User: The target is Polymerase nucleotidyl transferase domain-containing protein, from Bacteria.

Target sequence: MHPSIERVRPDIEALCARLGVERLELFGSATGPGFDPARSDVDVVVELGRRTSDRFGAYFDLKDGLEQLLGRPVDLVIDDAVVNPYVRRAMDRQRVALYAA

Starting minibinder: SREELRELARRVAKKYLSRVKPSDSERAVLNLAASLYVIFAEEVGDEVDEEDIQEVFIEVASERLEWVRRNQ

Folding the sequences together gives this model.
């Protein structure tokens, strides 16, 4: 995981706890040495908790919070929305856990 | 009814896809639309016709992408 992401990891964890996130993971270039913090989007997948009362709001609060913390655009996707098996397999090869409730 | 669900889906899609920023890539907007559909379907339940309602979210996302391109 790139150091710029490690530096804000405690803040990411606090954000996830506040929003009722069940699991949050990085994918793609942010997990490896090729990450360019000035140019790369940060790819993130989330599992929201089943008891989150405003799941639409939580999604956007999470996206905005991550973008503020990372200073980069964040491509945030709900885990259940990733249905393409090729995309799923590629994600599984290049994932790093950031938070688990 | 089917018409009522489509109208609700369109209102929800417009509400949240209006938050798309110029900095969001086309891929990010399409992922957002897919995620919004999943959240919507979970809240509505068994009466959601996937093909019908998912189409609404894609349509609104396309409209928003076109708007963003015009205003860049």
């Amino acid at each position: 995981m790139h150091p710029s992401i490690e530096r804000v990891r405690p803040d990411i964890e606090a954000l996830c706890a506040r929003l009722g996130v069940e699991r949050l993971e990085l994918f793609g270039s942010a997990t490896g040495p090729g990450f360019d913090p000035a140019r790369s989007d940060v790819d993130v997948v989330v599992e929201l908790g089943r008891r989150t009362s405003d799941r639409f709001g939580a999604y956007f609060d999470l996206k905005d919070g991550l973008e503020q913390l990372l200073g980069r655009p964040v491509d945030l996707v709900i885990d259940d929305a990733v249905v393409n098996p090729y995309v799923r397999r590629a994600m599984d090869r290049q994932r790093v856990a950031l938070y688990a409730a | 009814s089917r018409e009522e669900l489509r109208e609700l889906a369109r209102r929800v899609a417009k509400k949240y896809l209006s938050r798309v920023k110029p900095s969001d890539s086309e891929r990010a907007v399409l992922n957002l639309a897919a995620s919004l559909y999943v959240i919507f379907a979970e809240e509505v339940g068994d009466e959601v016709d996937e093909e019908d309602i998912q189409e609404v979210f894609i349509e609104v996302a396309s409209e928003r992408l076109e708007w963003v391109r015009r205003n860049q």

Reply: All structures and binding outcomes here are predictions, with no experimental measurements behind them.

User: What does I39P do in the binder's second helix?

Reply: It is expected to make little difference. Ile39 lies against the target's Arg55, Phe56 and Ile78, while proline reaches only Phe56. The pose shifts, and new contacts, including a salt bridge from binder Arg19 to target Asp61, may offset the losses. The starting design remains the parent sequence.

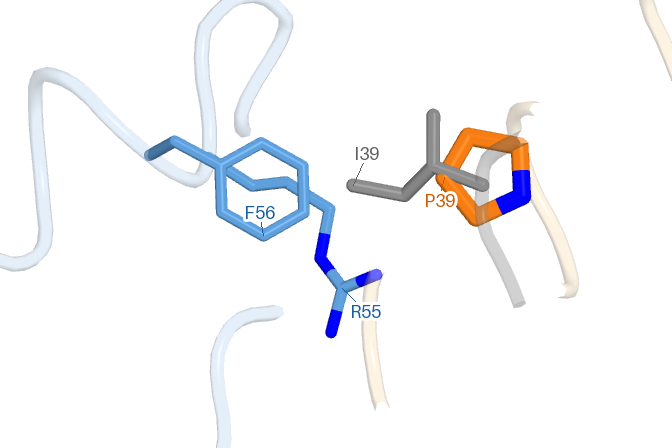
I39P near target Arg55 and Phe56, with the old binder laid onto the new pose, the old side chain gray, the new one orange and target residues blue. Here and below, any dashes link polar atoms that lie close in one sampled model; the text counts only contacts that most of the models share.

User: What about D24N+I39V?

Reply: This pair is expected to hurt. In the binder's loop, Asn24 loses the salt bridge that aspartate makes with target Lys63, and Lys21 loses its bridges to target Asp64 and Glu67. The shorter Val39 no longer reaches target Ile78. Neither mutation can be blamed alone.

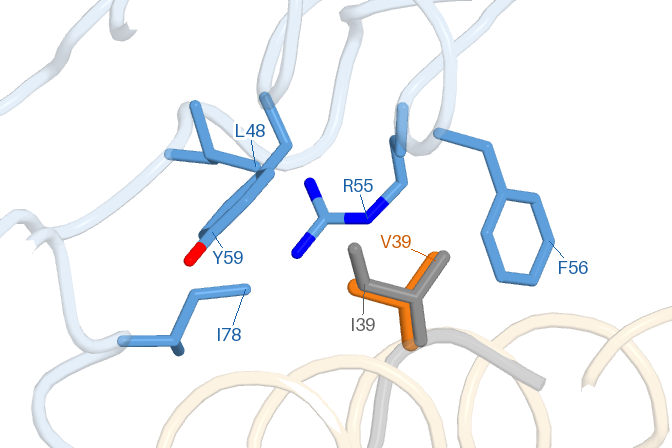
I39V among target Arg55, Phe56, Tyr59 and Ile78.

User: And K21H, in that loop?

Reply: No real change is predicted. Histidine gives up lysine's salt bridges to target Asp64 and Glu67, and binder Asp24 parts from target Lys63, which suggests these charge pairs are dispensable.

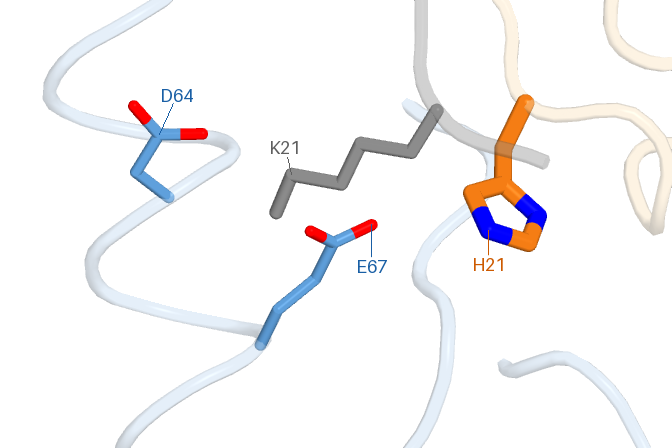
K21H beside target Asp64 and Glu67.

User: How does R19F fare in the first helix?

Reply: It comes out about level with the parent sequence. Phenylalanine keeps arginine's contact with target Phe60 but cannot form its salt bridge to Asp64, apparently at little net cost.

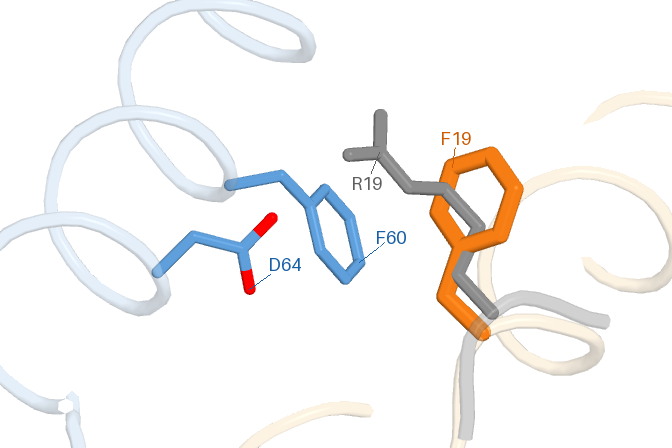
R19F with target Phe60 and Asp64.

User: What happens with V12T+V20A?

Reply: This mutant is expected to help, and it becomes the parent sequence. In the first helix, Thr12 rests against target Phe56 as valine does, while loop position 20 has no lasting target contact with either side chain. The contacts do not explain the gain or show which mutation supplies it.

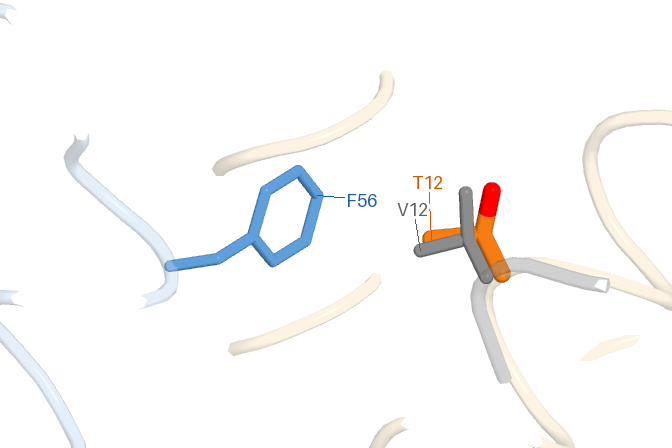
V12T next to target Phe56.

User: What about Y16D, in the first helix?

Reply: It is expected to hurt badly. Tyr16 spans the target's Phe56 and Phe60, whereas aspartate touches only Phe60. Losing the Phe56 contact while putting a short, charged group beside aromatic rings is a plausible cause.

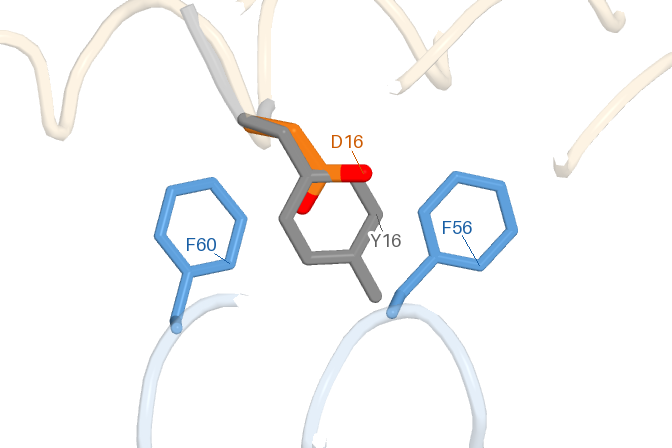
Y16D with target Phe56 and Phe60.

User: And R19Y?

Reply: The predicted effect is neutral. Tyrosine leans on target Phe60 just as arginine does, so an aromatic ring again seems to offer no advantage here.

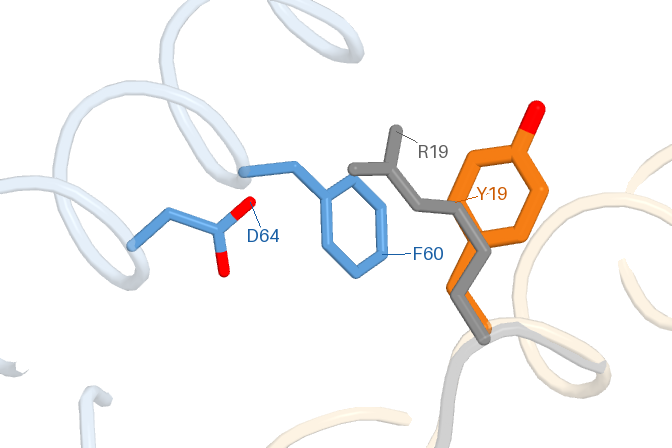
R19Y near target Phe60 and Asp64.

User: What does L32M do in the second helix?

Reply: Methionine is expected to help, and it joins the parent sequence. It preserves leucine's contacts with target Tyr59 and Phe60 and also reaches Lys63. Its longer, flexible chain may fit this surface better, even though binder Lys21 now sits near the like charge of Lys63.

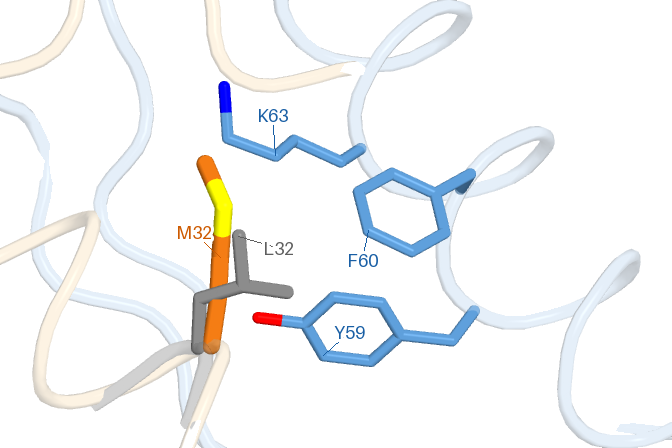
L32M among target Tyr59, Phe60 and Lys63.

User: How about E43D, further along that helix?

Reply: It should neither help nor hurt. Both acidic side chains only graze target Arg55 and Phe56, and a new salt bridge between binder Arg19 and target Asp61 brings no evident benefit.

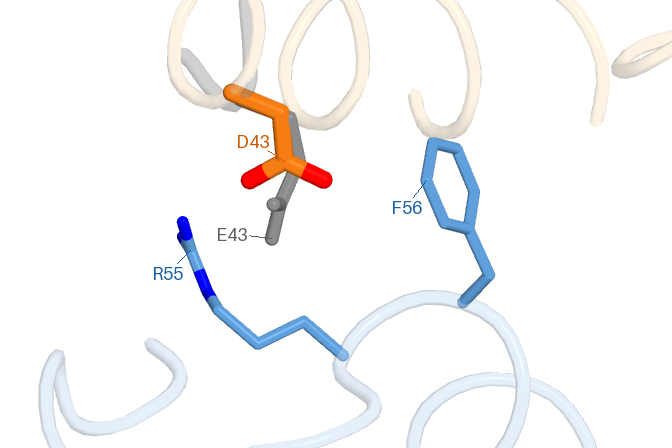
E43D beside target Arg55 and Phe56.

User: What is the prediction for L36W?

Reply: It is expected to hurt a great deal. Leu36, in the second helix, touches both Phe56 and Phe60 of the target. Tryptophan keeps only Phe56, and binder Thr12 loses its own contact with that ring. The indole is probably too bulky for this spot.

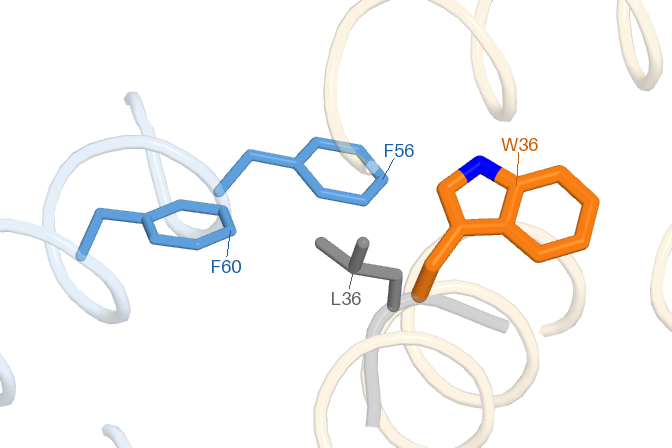
L36W with target Phe56 and Phe60.

User: And Y16V?

Reply: Little change is expected. Valine lets go of target Phe60 but, unlike aspartate, stays against Phe56, hinting that this contact matters more. Elsewhere, binder Leu36 gains target Tyr59 and binder Arg19 pairs with target Asp61, while binder Asn31 loses target Val77.

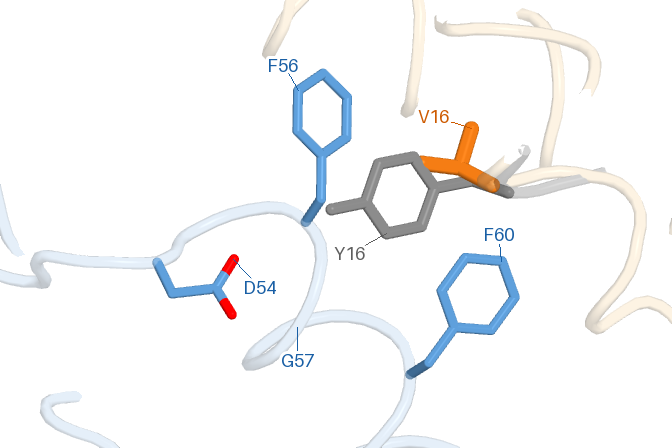
Y16V near target Asp54, Phe56, Gly57 and Phe60.

User: What about A28K, in the second helix?

Reply: Lysine here is expected to hurt severely. It retains alanine's contact with target Asp75 and adds a salt bridge to Asp41, but the bridges from binder Arg27 to target Asp43 and binder Lys21 to target Asp64 disappear. A positive charge looks suited to this acidic patch, yet it may disturb the pairing of neighbouring Arg27.

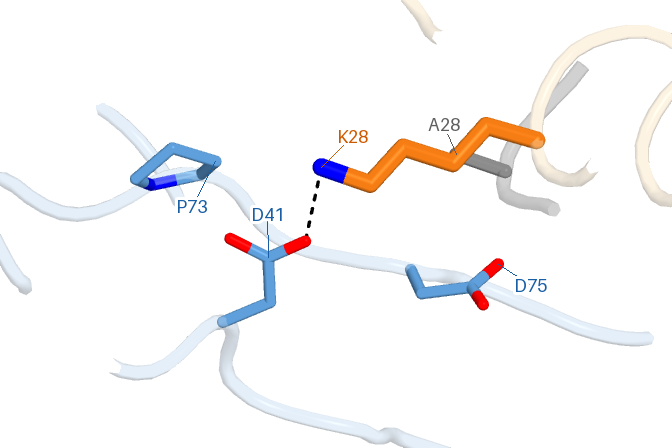
A28K among target Asp41, Pro73 and Asp75.

User: How does L36K+E43M fare?

Reply: The combination is expected to hurt greatly. No reliable bound structure emerges, so the new contacts are unknown. Replacing Leu36 with a charge against target Phe56 and Phe60 seems a likelier cause than changing the peripheral Glu43, but this mutant does not separate the two.

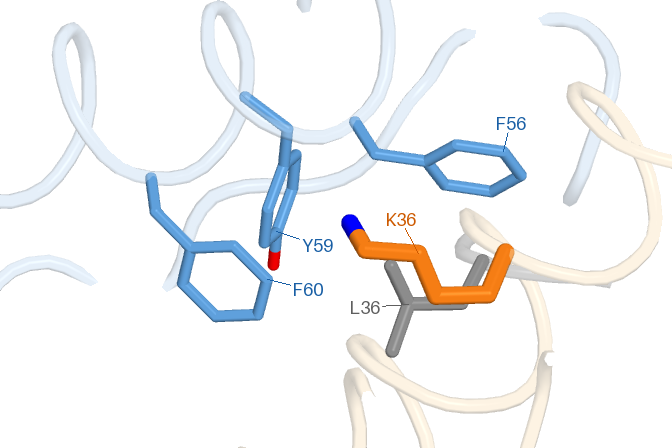
L36K with target Phe56, Tyr59 and Phe60.

User: And Y16E+A28Q?

Reply: Together they leave the prediction about where it is. Glu16 loses target Phe60 but keeps Phe56, as valine does. Gln28 stays against target Asp75 and adds a hydrogen bond to the Val74 backbone, while binder Arg19 and Asn31 lose target Asp64 and Val77, respectively. Both mutations may be tolerated, or their effects may cancel.

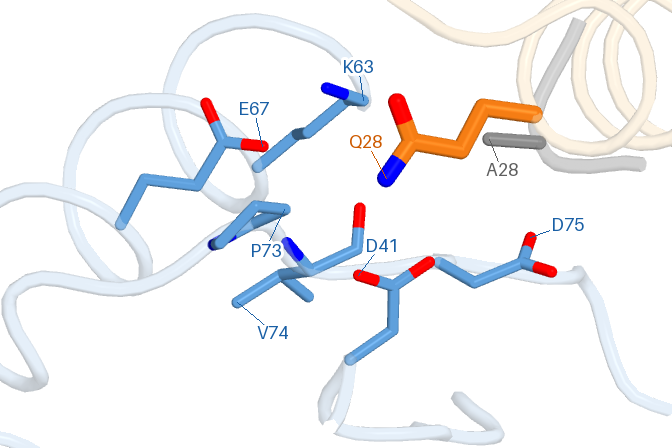
A28Q near target Asp41, Pro73, Val74 and Asp75.

User: What does S62R do in the third helix?

Reply: It is expected to help and is carried into the parent sequence. Neither serine nor arginine makes a persistent contact with the target. Binder Lys21 is no longer close to the like charge of target Lys63, but the contacts offer no direct explanation.

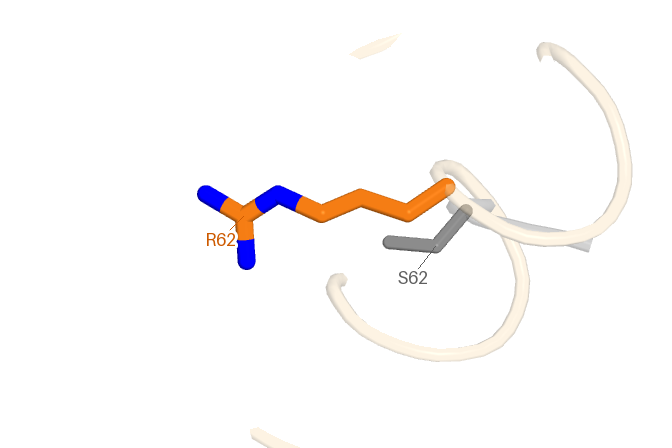
S62R, with no target residue close enough to be drawn.

User: How about Y16H?

Reply: This one is predicted to be roughly neutral. Histidine's smaller ring still spans target Phe56 and Phe60, so it seems an adequate substitute for tyrosine. Binder Lys21 again lies near target Lys63.

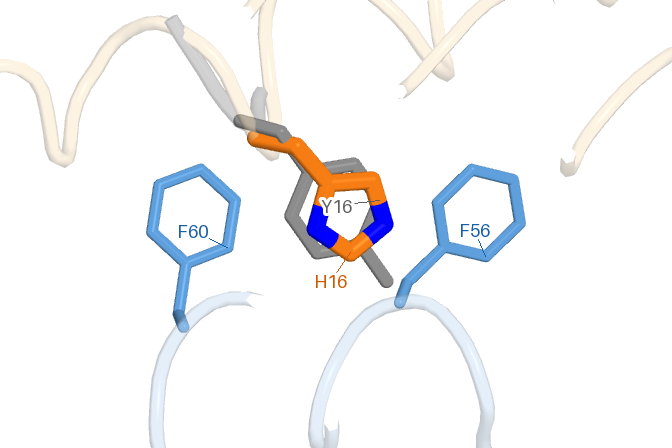
Y16H beside target Phe56 and Phe60.

User: And M32F?

Reply: Phenylalanine is expected to hurt substantially. It touches target Tyr59 and Phe60 but misses Lys63. Although binder Val38 gains target Ile78, binder Ser25, Ala28 and Asn31 lose contacts with target Asp41, Asp75 and Val77, respectively. Leucine also misses Lys63, so the larger problem may be a rigid ring unsettling the adjacent interface.

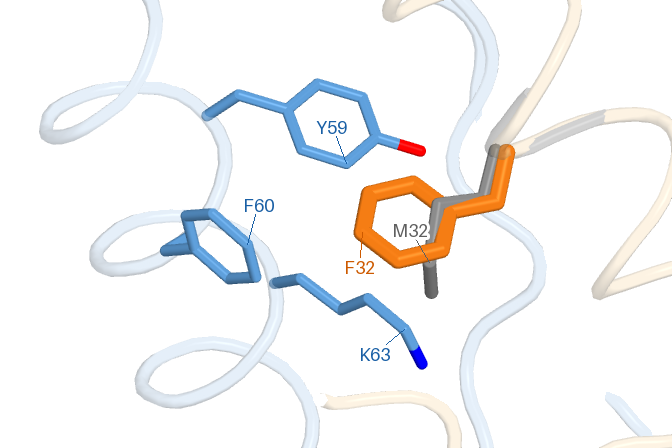
M32F among target Tyr59, Phe60 and Lys63.

User: What about F40Y, in the second helix?

Reply: No appreciable effect is expected. Phenylalanine only brushes target Phe56, and tyrosine meets it more fully without improving the outcome. The parent sequence keeps Phe40.

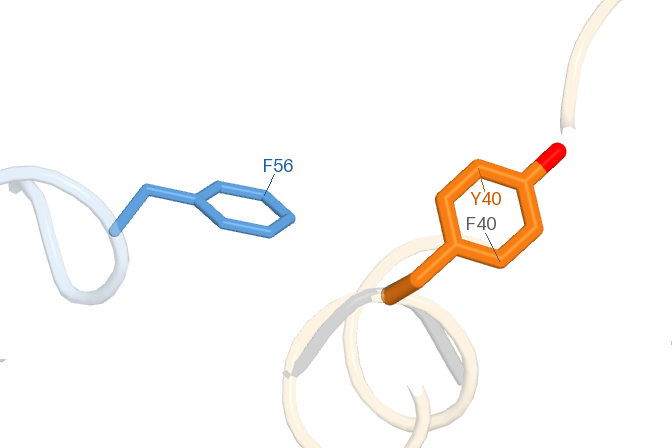
F40Y next to target Phe56.

User: Which design is best overall, and what does this target want from a binder?

Reply: The best carries V12T+V20A+L32M+S62R. It is predicted to bind far better than the starting design, with a confidently modelled interface.

Final sequence: SREELRELARRTAKKYLSRAKPSDSERAVLNMAASLYVIFAEEVGDEVDEEDIQEVFIEVARERLEWVRRNQ

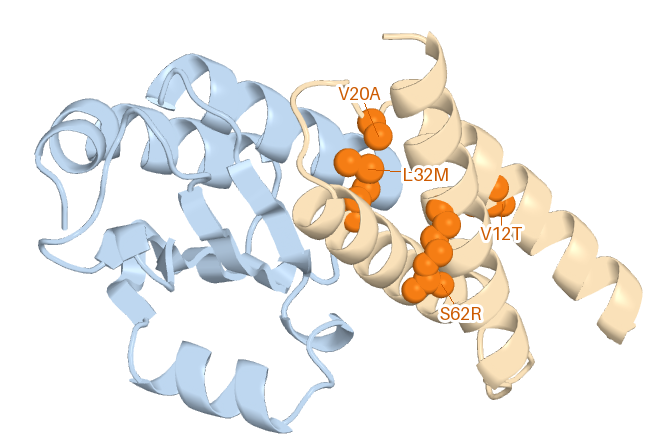
The final complex, with the target pale blue, the binder pale orange and side chains that differ from the start as orange spheres.

The predictions favor covering the target's Phe56, Tyr59 and Phe60 with medium-sized hydrophobic side chains from the binder's second helix: flexible methionine at 32 and leucine at 36, flanked by Ile39. Binder position 16 accepts tyrosine, histidine or valine, all of which maintain contact with target Phe56.

Beside this patch, the favored design pairs binder Arg27 with target Asp43 and Asp75 and keeps a small alanine at 28. Binder Asn31 hydrogen-bonds to target Asp75, and binder Ser35 to the backbone of target Ile78, though positions 27, 31 and 35 are not tested by mutation. Thr12 with Ala20, and Arg62, are favored in the binder for reasons the contacts leave open, while positions 19, 21, 40 and 43 tolerate the single mutations tried.

The predictions disfavor bulky aromatics at binder positions 32 and 36, aspartate at 16, lysine at 28, the D24N+I39V pair and probably a charge at 36. An added salt bridge does not by itself improve predicted binding, especially when existing contacts are lost along the way.